The target is a bacterial secondary thiamine-phosphate synthase enzyme.

Target sequence: MIGGNHVDNYLHVLEVRTAGREQFVDITPGIIEFLAQSGVQEGVCLVYVPHTTAGVTINEGADPSVVDDILMQLDKLVPWSNGYRHTEGNSAAHIKSLLTGAEKTVPVTGGKLTLGTWQKIFFCEFDGPRRRKVIIKVLAGI

Starting minibinder sequence: PPPPRPRNRAEDDEVEAELEELARESRLARIALNHLRAIRRGRYASVETPRSYEANLRAIRDGSEEEVMSAIGSLFAQGNARAALRALRERLAR

All structures here are modeled, so read every effect on binding as a prediction rather than a measurement.

## Candidate 1: S70L

For S70L, predicted binding to the target is much higher. In the binder's helix 4, serine hydrogen-bonds to target K120. Leucine gives up that bond and rests against target A62 and W118, which suggests that covering this nonpolar patch is worth more than the polar contact. Elsewhere, binder I39 reaches target P64 and the binder's G42 backbone bonds to target Q23, while binder M69 leaves W118. This becomes the working design.

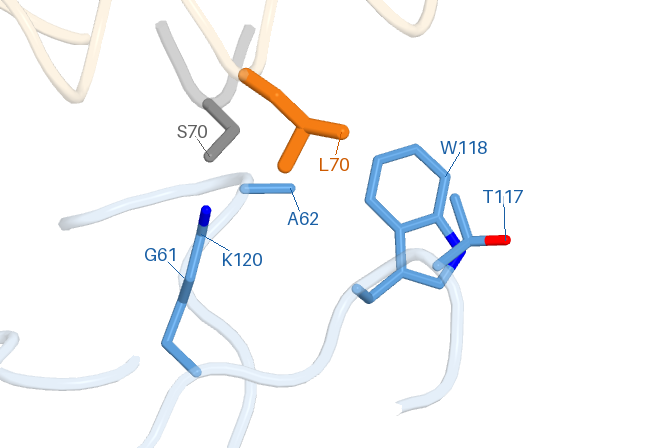
S70L near target G61, A62, T117, W118 and K120, with the old side chain in gray, the new one in orange and target residues in blue. These views use one predicted model apiece and draw its polar contacts as dashes; a bond that most other predictions lack is treated as absent in the text.

## Candidate 2: R41A/A45L/E66H

The R41A/A45L/E66H binder is predicted to underperform the working design badly. Binder R41, in helix 2, normally forms a salt bridge with target D68, A45 in strand 1 pairs with the backbone of target F24 and D26, and E66 in helix 4 leans on target W118. The mutant cannot be placed reliably on the target. Losing the salt bridge or crowding the strand could be responsible, but the effects can't be separated.

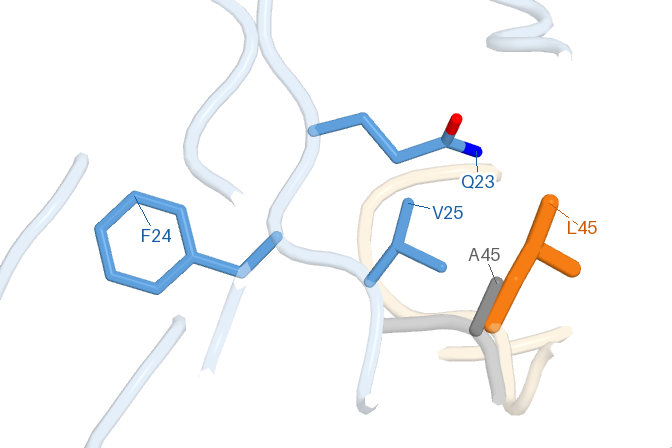
A45L beside target Q23, F24 and V25.

## Candidate 3: A45G/S52A

With A45G/S52A, the modeled binder appears to hold the target about as tightly. Glycine keeps the strand's hydrogen bonds to target F24 and D26, which need only backbone atoms. In helix 3, alanine sits against target P29 just as serine does, so the hydroxyl seems dispensable. The working design stays as it is.

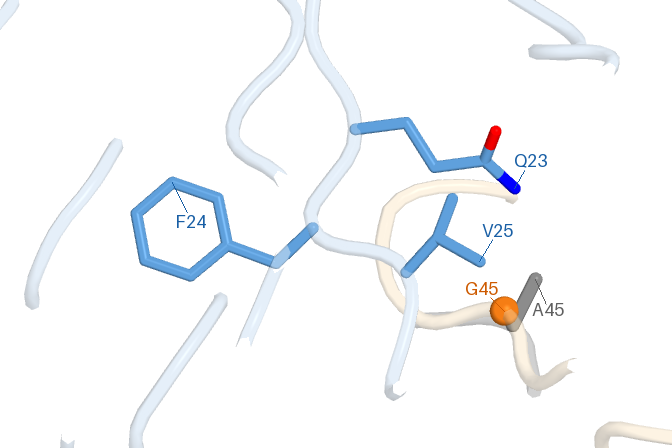
A45G with target Q23, F24 and V25.

## Candidate 4: A38N/R41H/G42Q

Against the working design, the computed outcome of A38N/R41H/G42Q is strongly negative for binding. Beforehand, binder A38 in helix 2 fits against target P64 and S65, R41 pairs with target D68, and the backbone of loop residue G42 bonds to target Q23. No dependable bound structure emerges afterwards. Histidine is shorter than arginine and mostly neutral, so it may fail to serve D68, though enlarging the two small residues could matter as much.

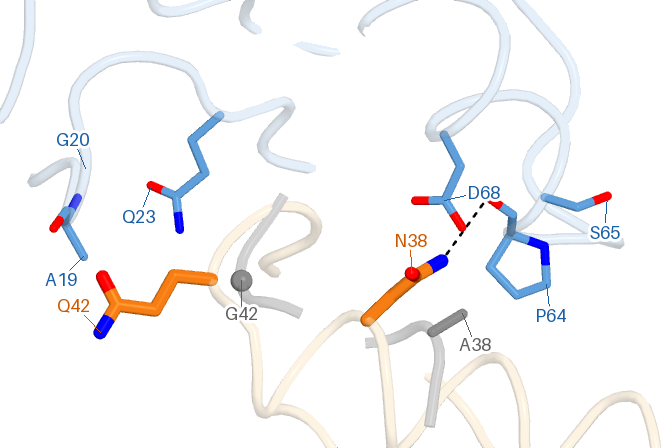
A38N and G42Q near target A19, G20, Q23, P64, S65 and D68.

## Candidate 5: A45G/E65D

A45G/E65D seems to hurt predicted binding a great deal. Glycine still pairs with target F24 and D26, and position 65 in the binder's helix 4 has no lasting target contact with either acid. Binder I39, G42 and Y44 lose contacts with target P64, Q23 and G61 respectively, while helix 4 gains some with target W118 and K120. These shifts don't readily explain so large a drop.

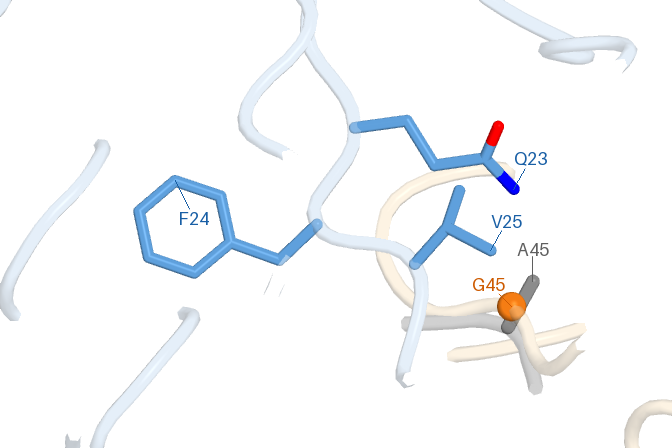
A45G alongside target Q23, F24 and V25.

## Candidate 6: E48Y/E65D

E48Y/E65D is predicted to be favorable for binding. Neither loop position 48 nor helix position 65 of the binder touches the target consistently, before or after, so the contacts offer no explanation. The pair does remove a negative charge, and the result suggests that E65D is not harmful in every setting. Both mutations join S70L in the working design.

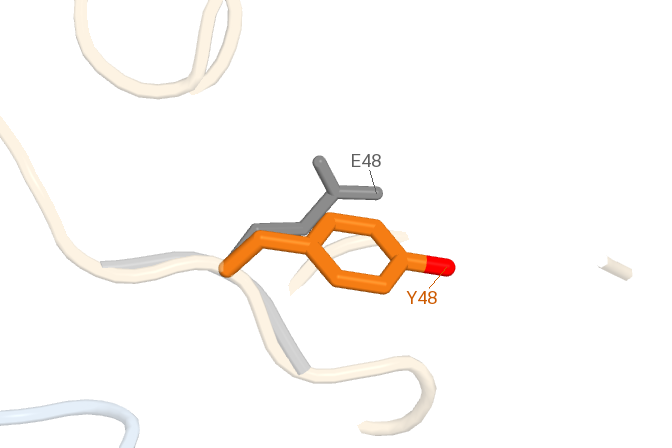
E48Y, with no target residue close enough to be drawn.

## Candidate 7: A45G/S52A/Q78N

For A45G/S52A/Q78N, computed binding is higher. Binder G45 loses alanine's contact with target V25 but keeps the backbone pairing, A52 stays on target P29, and N78 in helix 4 drops glutamine's faint contact with that proline. Helix 2 also engages differently: binder I31 and N34 pick up target D63, and N34 meets target P64 as I39 leaves it.

Since A45G/S52A was neutral earlier, Q78N is a tempting explanation, but the background has changed too. All three mutations enter the working design.

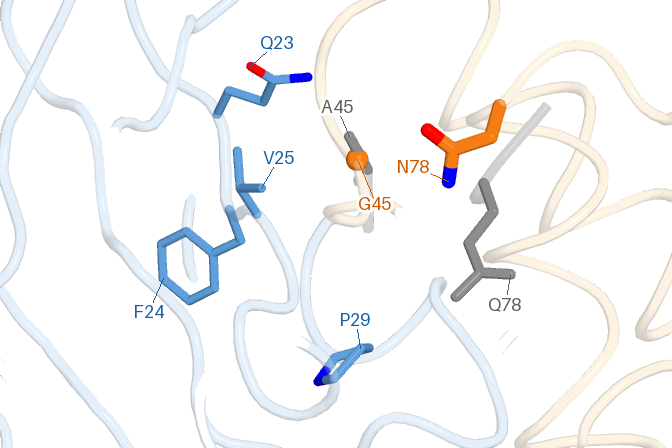
A45G and Q78N with target Q23, F24, V25 and P29.

## Candidate 8: S46R/V47R

The S46R/V47R binder falls far short of the working design in predicted binding. Binder S46, in strand 1, only grazes target V25, D26 and P29. V47, in the following loop, bonds backbone to backbone with target D26 and nestles against target I27 and P29. The mutant has no trustworthy placement, plausibly because two long, charged side chains fit poorly where a small residue and a compact hydrophobe sat.

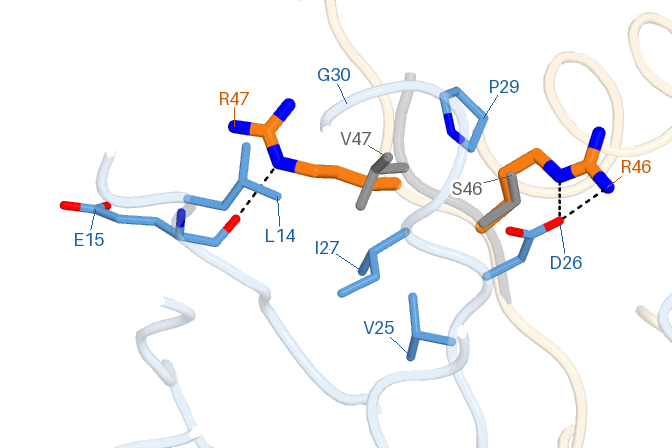
S46R and V47R near target L14, E15, V25, D26, I27, P29 and G30.

## Candidate 9: S46Q/E66Q/L70F

With S46Q/E66Q/L70F, the binder is expected to bind less tightly. Binder Q46 adds a hydrogen bond to target D26, and Q66 adds one to the backbone of target T117. F70 covers the same patch as leucine but lacks its backbone bond to target K120, and binder A52 comes off target P29. New hydrogen bonds need not pay off, since polar groups must shed water to form them.

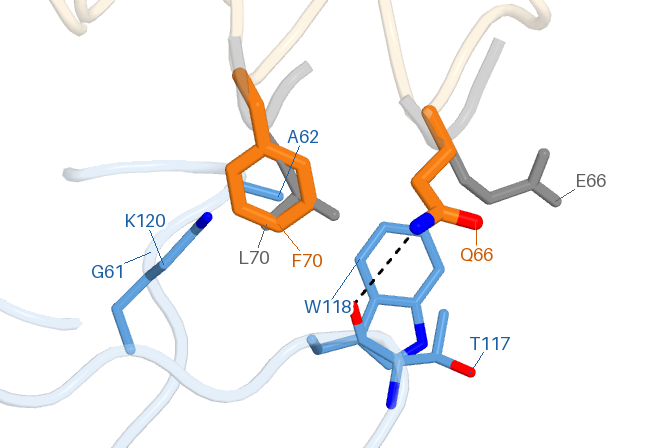
L70F and E66Q by target G61, A62, T117, W118 and K120.

## Candidate 10: R43M/G45N

Compared with the working design, R43M/G45N computes as negative for binding. At binder loop position 43, methionine preserves both the backbone bond to target F24 and the contact with target L71. N45 keeps the strand paired and adds contacts with target Q23 and V25, while the backbone bond to Q23 passes from binder Y44 to G42. Little is visibly lost, so the cause is unclear; the missing charge and the extra bulk are both possibilities.

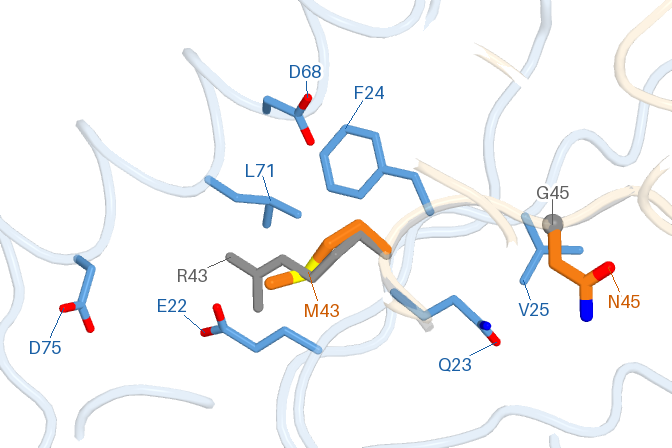
R43M and G45N among target E22, Q23, F24, V25, D68, L71 and D75.

## Candidate 11: A38L/M69F/L70Y

In the models, A38L/M69F/L70Y seems to hurt binding severely. Binder L38 reaches target D68 as well as P64. In helix 4, F69 keeps target A62 but loses W118, and Y70 adds hydrogen bonds to the backbone of target T117 and W118. Meanwhile, binder I31 and N34 let go of target D63. Three larger side chains together may keep the helices from seating as before.

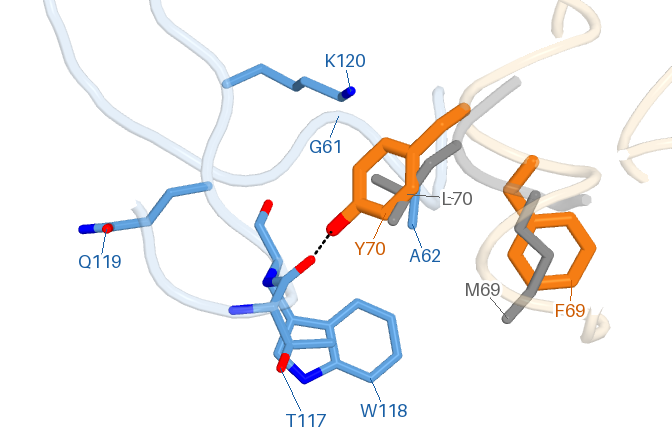
L70Y and M69F near target G61, A62, T117, W118, Q119 and K120.

## Candidate 12: S46K/E66V

S46K/E66V is predicted to be highly unfavorable for binding. Lysine forms a salt bridge with target D26, and valine maintains the contact with target W118. However, binder V47 and A52 both lose target P29, and the salt bridge from binder R51 to target E33 disappears. One reading is that lysine, which now lies against P29 itself, displaces its neighbors, though E66V may share the blame.

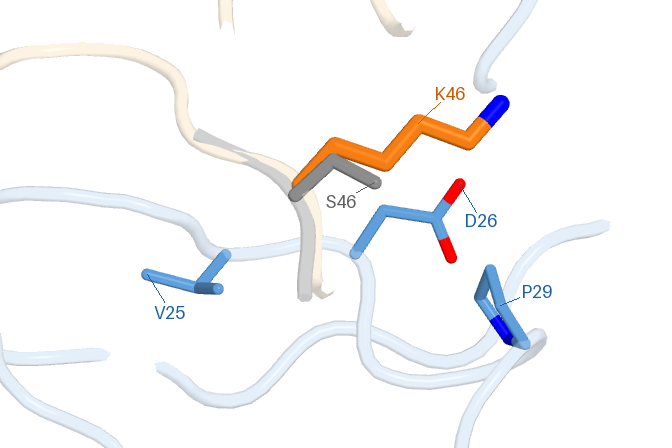
S46K beside target V25, D26 and P29.

## Candidate 13: R43Q/Y44K/S46T

For R43Q/Y44K/S46T, modeled binding is much lower. Binder Y44, in strand 1, lays its ring against target P64, V67 and F122 and hydrogen-bonds to the backbone of target G61. Lysine loses F122 and G61 and brings a charge to a largely nonpolar site, making it a likely contributor. Binder Q43 retains arginine's contacts, while T46 leans on target D26 and neighboring V47 slips off target P29.

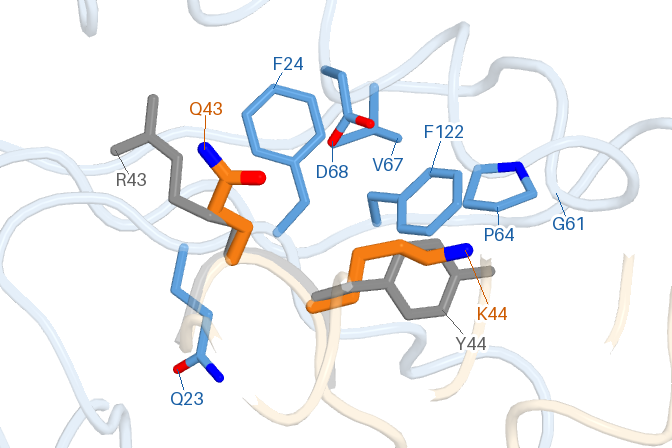
Y44K and R43Q with target Q23, F24, G61, P64, V67, D68 and F122.

## Candidate 14: Y44N/S46A

The Y44N/S46A binder underperforms the working design in the predictions. Asparagine keeps the backbone bond to target Q23 and still touches V67, but misses target G61, P64 and F122. Alanine, like serine, only brushes the target. Helix 2 also loses contacts with target D63 and P64, as it does with Y44K present, so the tyrosine may help position that helix.

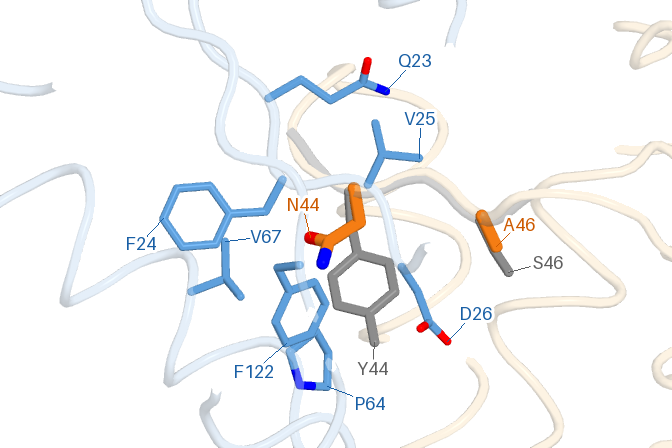
Y44N and S46A near target Q23, F24, V25, D26, P64, V67 and F122.

## Candidate 15: T49Y/L70D

With T49Y/L70D, the modeled binder appears to bind far less tightly. Aspartate makes a salt bridge with target K120 but abandons leucine's contacts with target G61, A62 and W118. Binder loop residue Y49 keeps target P29 and adds E33, while helix 2 loosens around target D63 and P64. The mutations aren't separated, but the result agrees with S70L: nonpolar coverage seems more valuable here than a polar partner for K120.

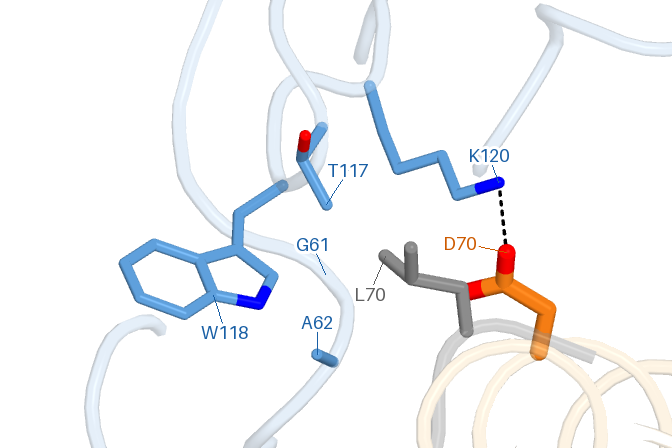
L70D by target G61, A62, T117, W118 and K120.

## Candidate 16: N34R

The computed effect of N34R on binding is about flat relative to the working design. In helix 2, asparagine's hydrogen bond to target D63 becomes a salt bridge, and the residue still touches target P64. Binder A38 loses its own contact with that proline, which may offset any benefit. The mutation is not carried forward.

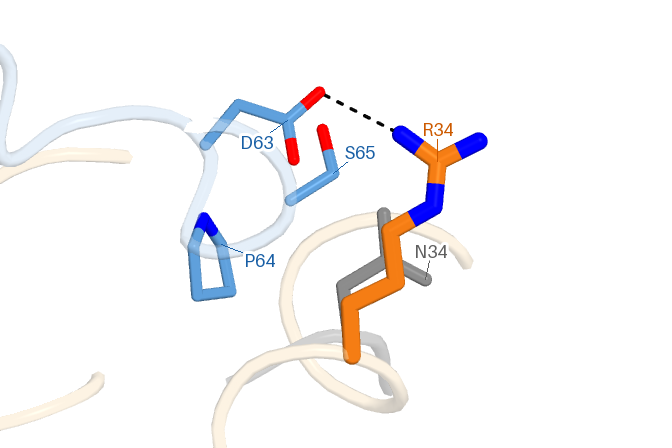
N34R next to target D63, P64 and S65.

## Candidate 17: N34K

N34K seems to matter little for predicted binding. Lysine also pairs with target D63 and rests on P64, adding a hydrogen bond to target S65, and binder A38 again loses P64. Neutral and positive partners for D63 look roughly interchangeable, perhaps because water competes for the charges. The working design keeps N34.

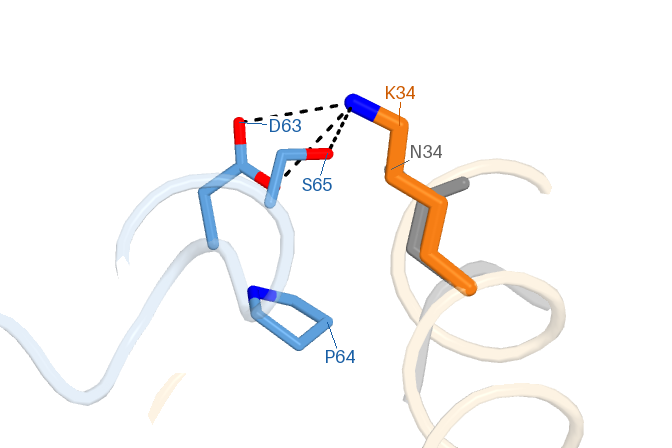
N34K with target D63, P64 and S65.

## Candidate 18: S46N

S46N is unfavorable for predicted binding. Asparagine skims target V25, D26 and P29 much as serine does, and the differences lie elsewhere. Binder V47 trades target P29 for L14, R51 loses its salt bridge to target E33, and L70 loses its backbone bond to target K120. This lone mutation suggests that a residue with little contact of its own can affect how the rest of the binder sits.

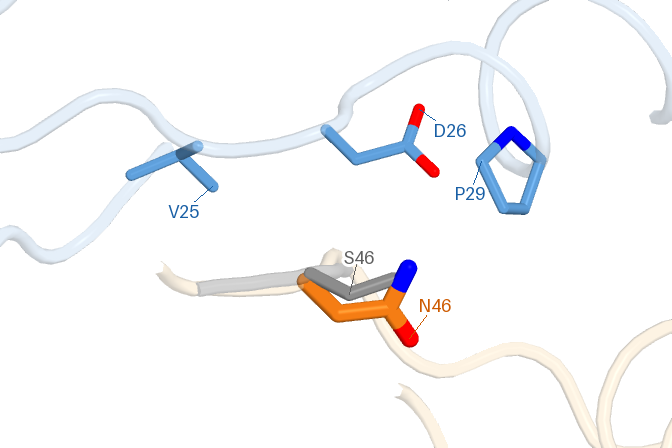
S46N alongside target V25, D26 and P29.

## What this target wants

The best design overall is candidate 7, which carries A45G/E48Y/S52A/E65D/L70 in its changed positions together with Q78N, the leucine coming from S70L. It is predicted to bind far better than the start, and its interface is modeled with confidence.

Final sequence: PPPPRPRNRAEDDEVEAELEELARESRLARIALNHLRAIRRGRYGSVYTPRAYEANLRAIRDGSDEEVMLAIGSLFANGNARAALRALRERLAR

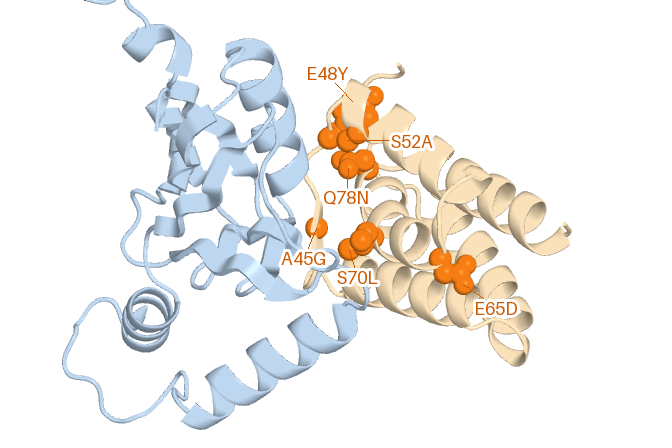
The final complex, with the target in pale blue, the binder in pale orange and side chains that differ from the start as orange spheres.

The predictions favor a binder whose residues 43 to 47 pair with the backbone of target F24 and D26. Along that stretch they favor tyrosine at 44 against target P64, V67 and F122, glycine or alanine at 45, serine at 46, and valine at 47 against target I27 and P29. Every candidate that replaces S46 fares worse, although only S46N tests that position alone.

The clearest predicted gain is leucine at binder position 70, covering target A62 and W118. Serine is much poorer there, and combinations containing aspartate or an aromatic residue also lose ground. In helix 2, the predictions support keeping a small A38 against target P64 and R41 paired with target D68, though that evidence comes from combined mutations. Binder position 34 accepts asparagine, arginine or lysine opposite target D63.

On this modeled evidence, avoid adding bulk along the paired strand, removing the Y44 ring, or accepting a new salt bridge or hydrogen bond at the expense of nonpolar contact with target P29 or W118.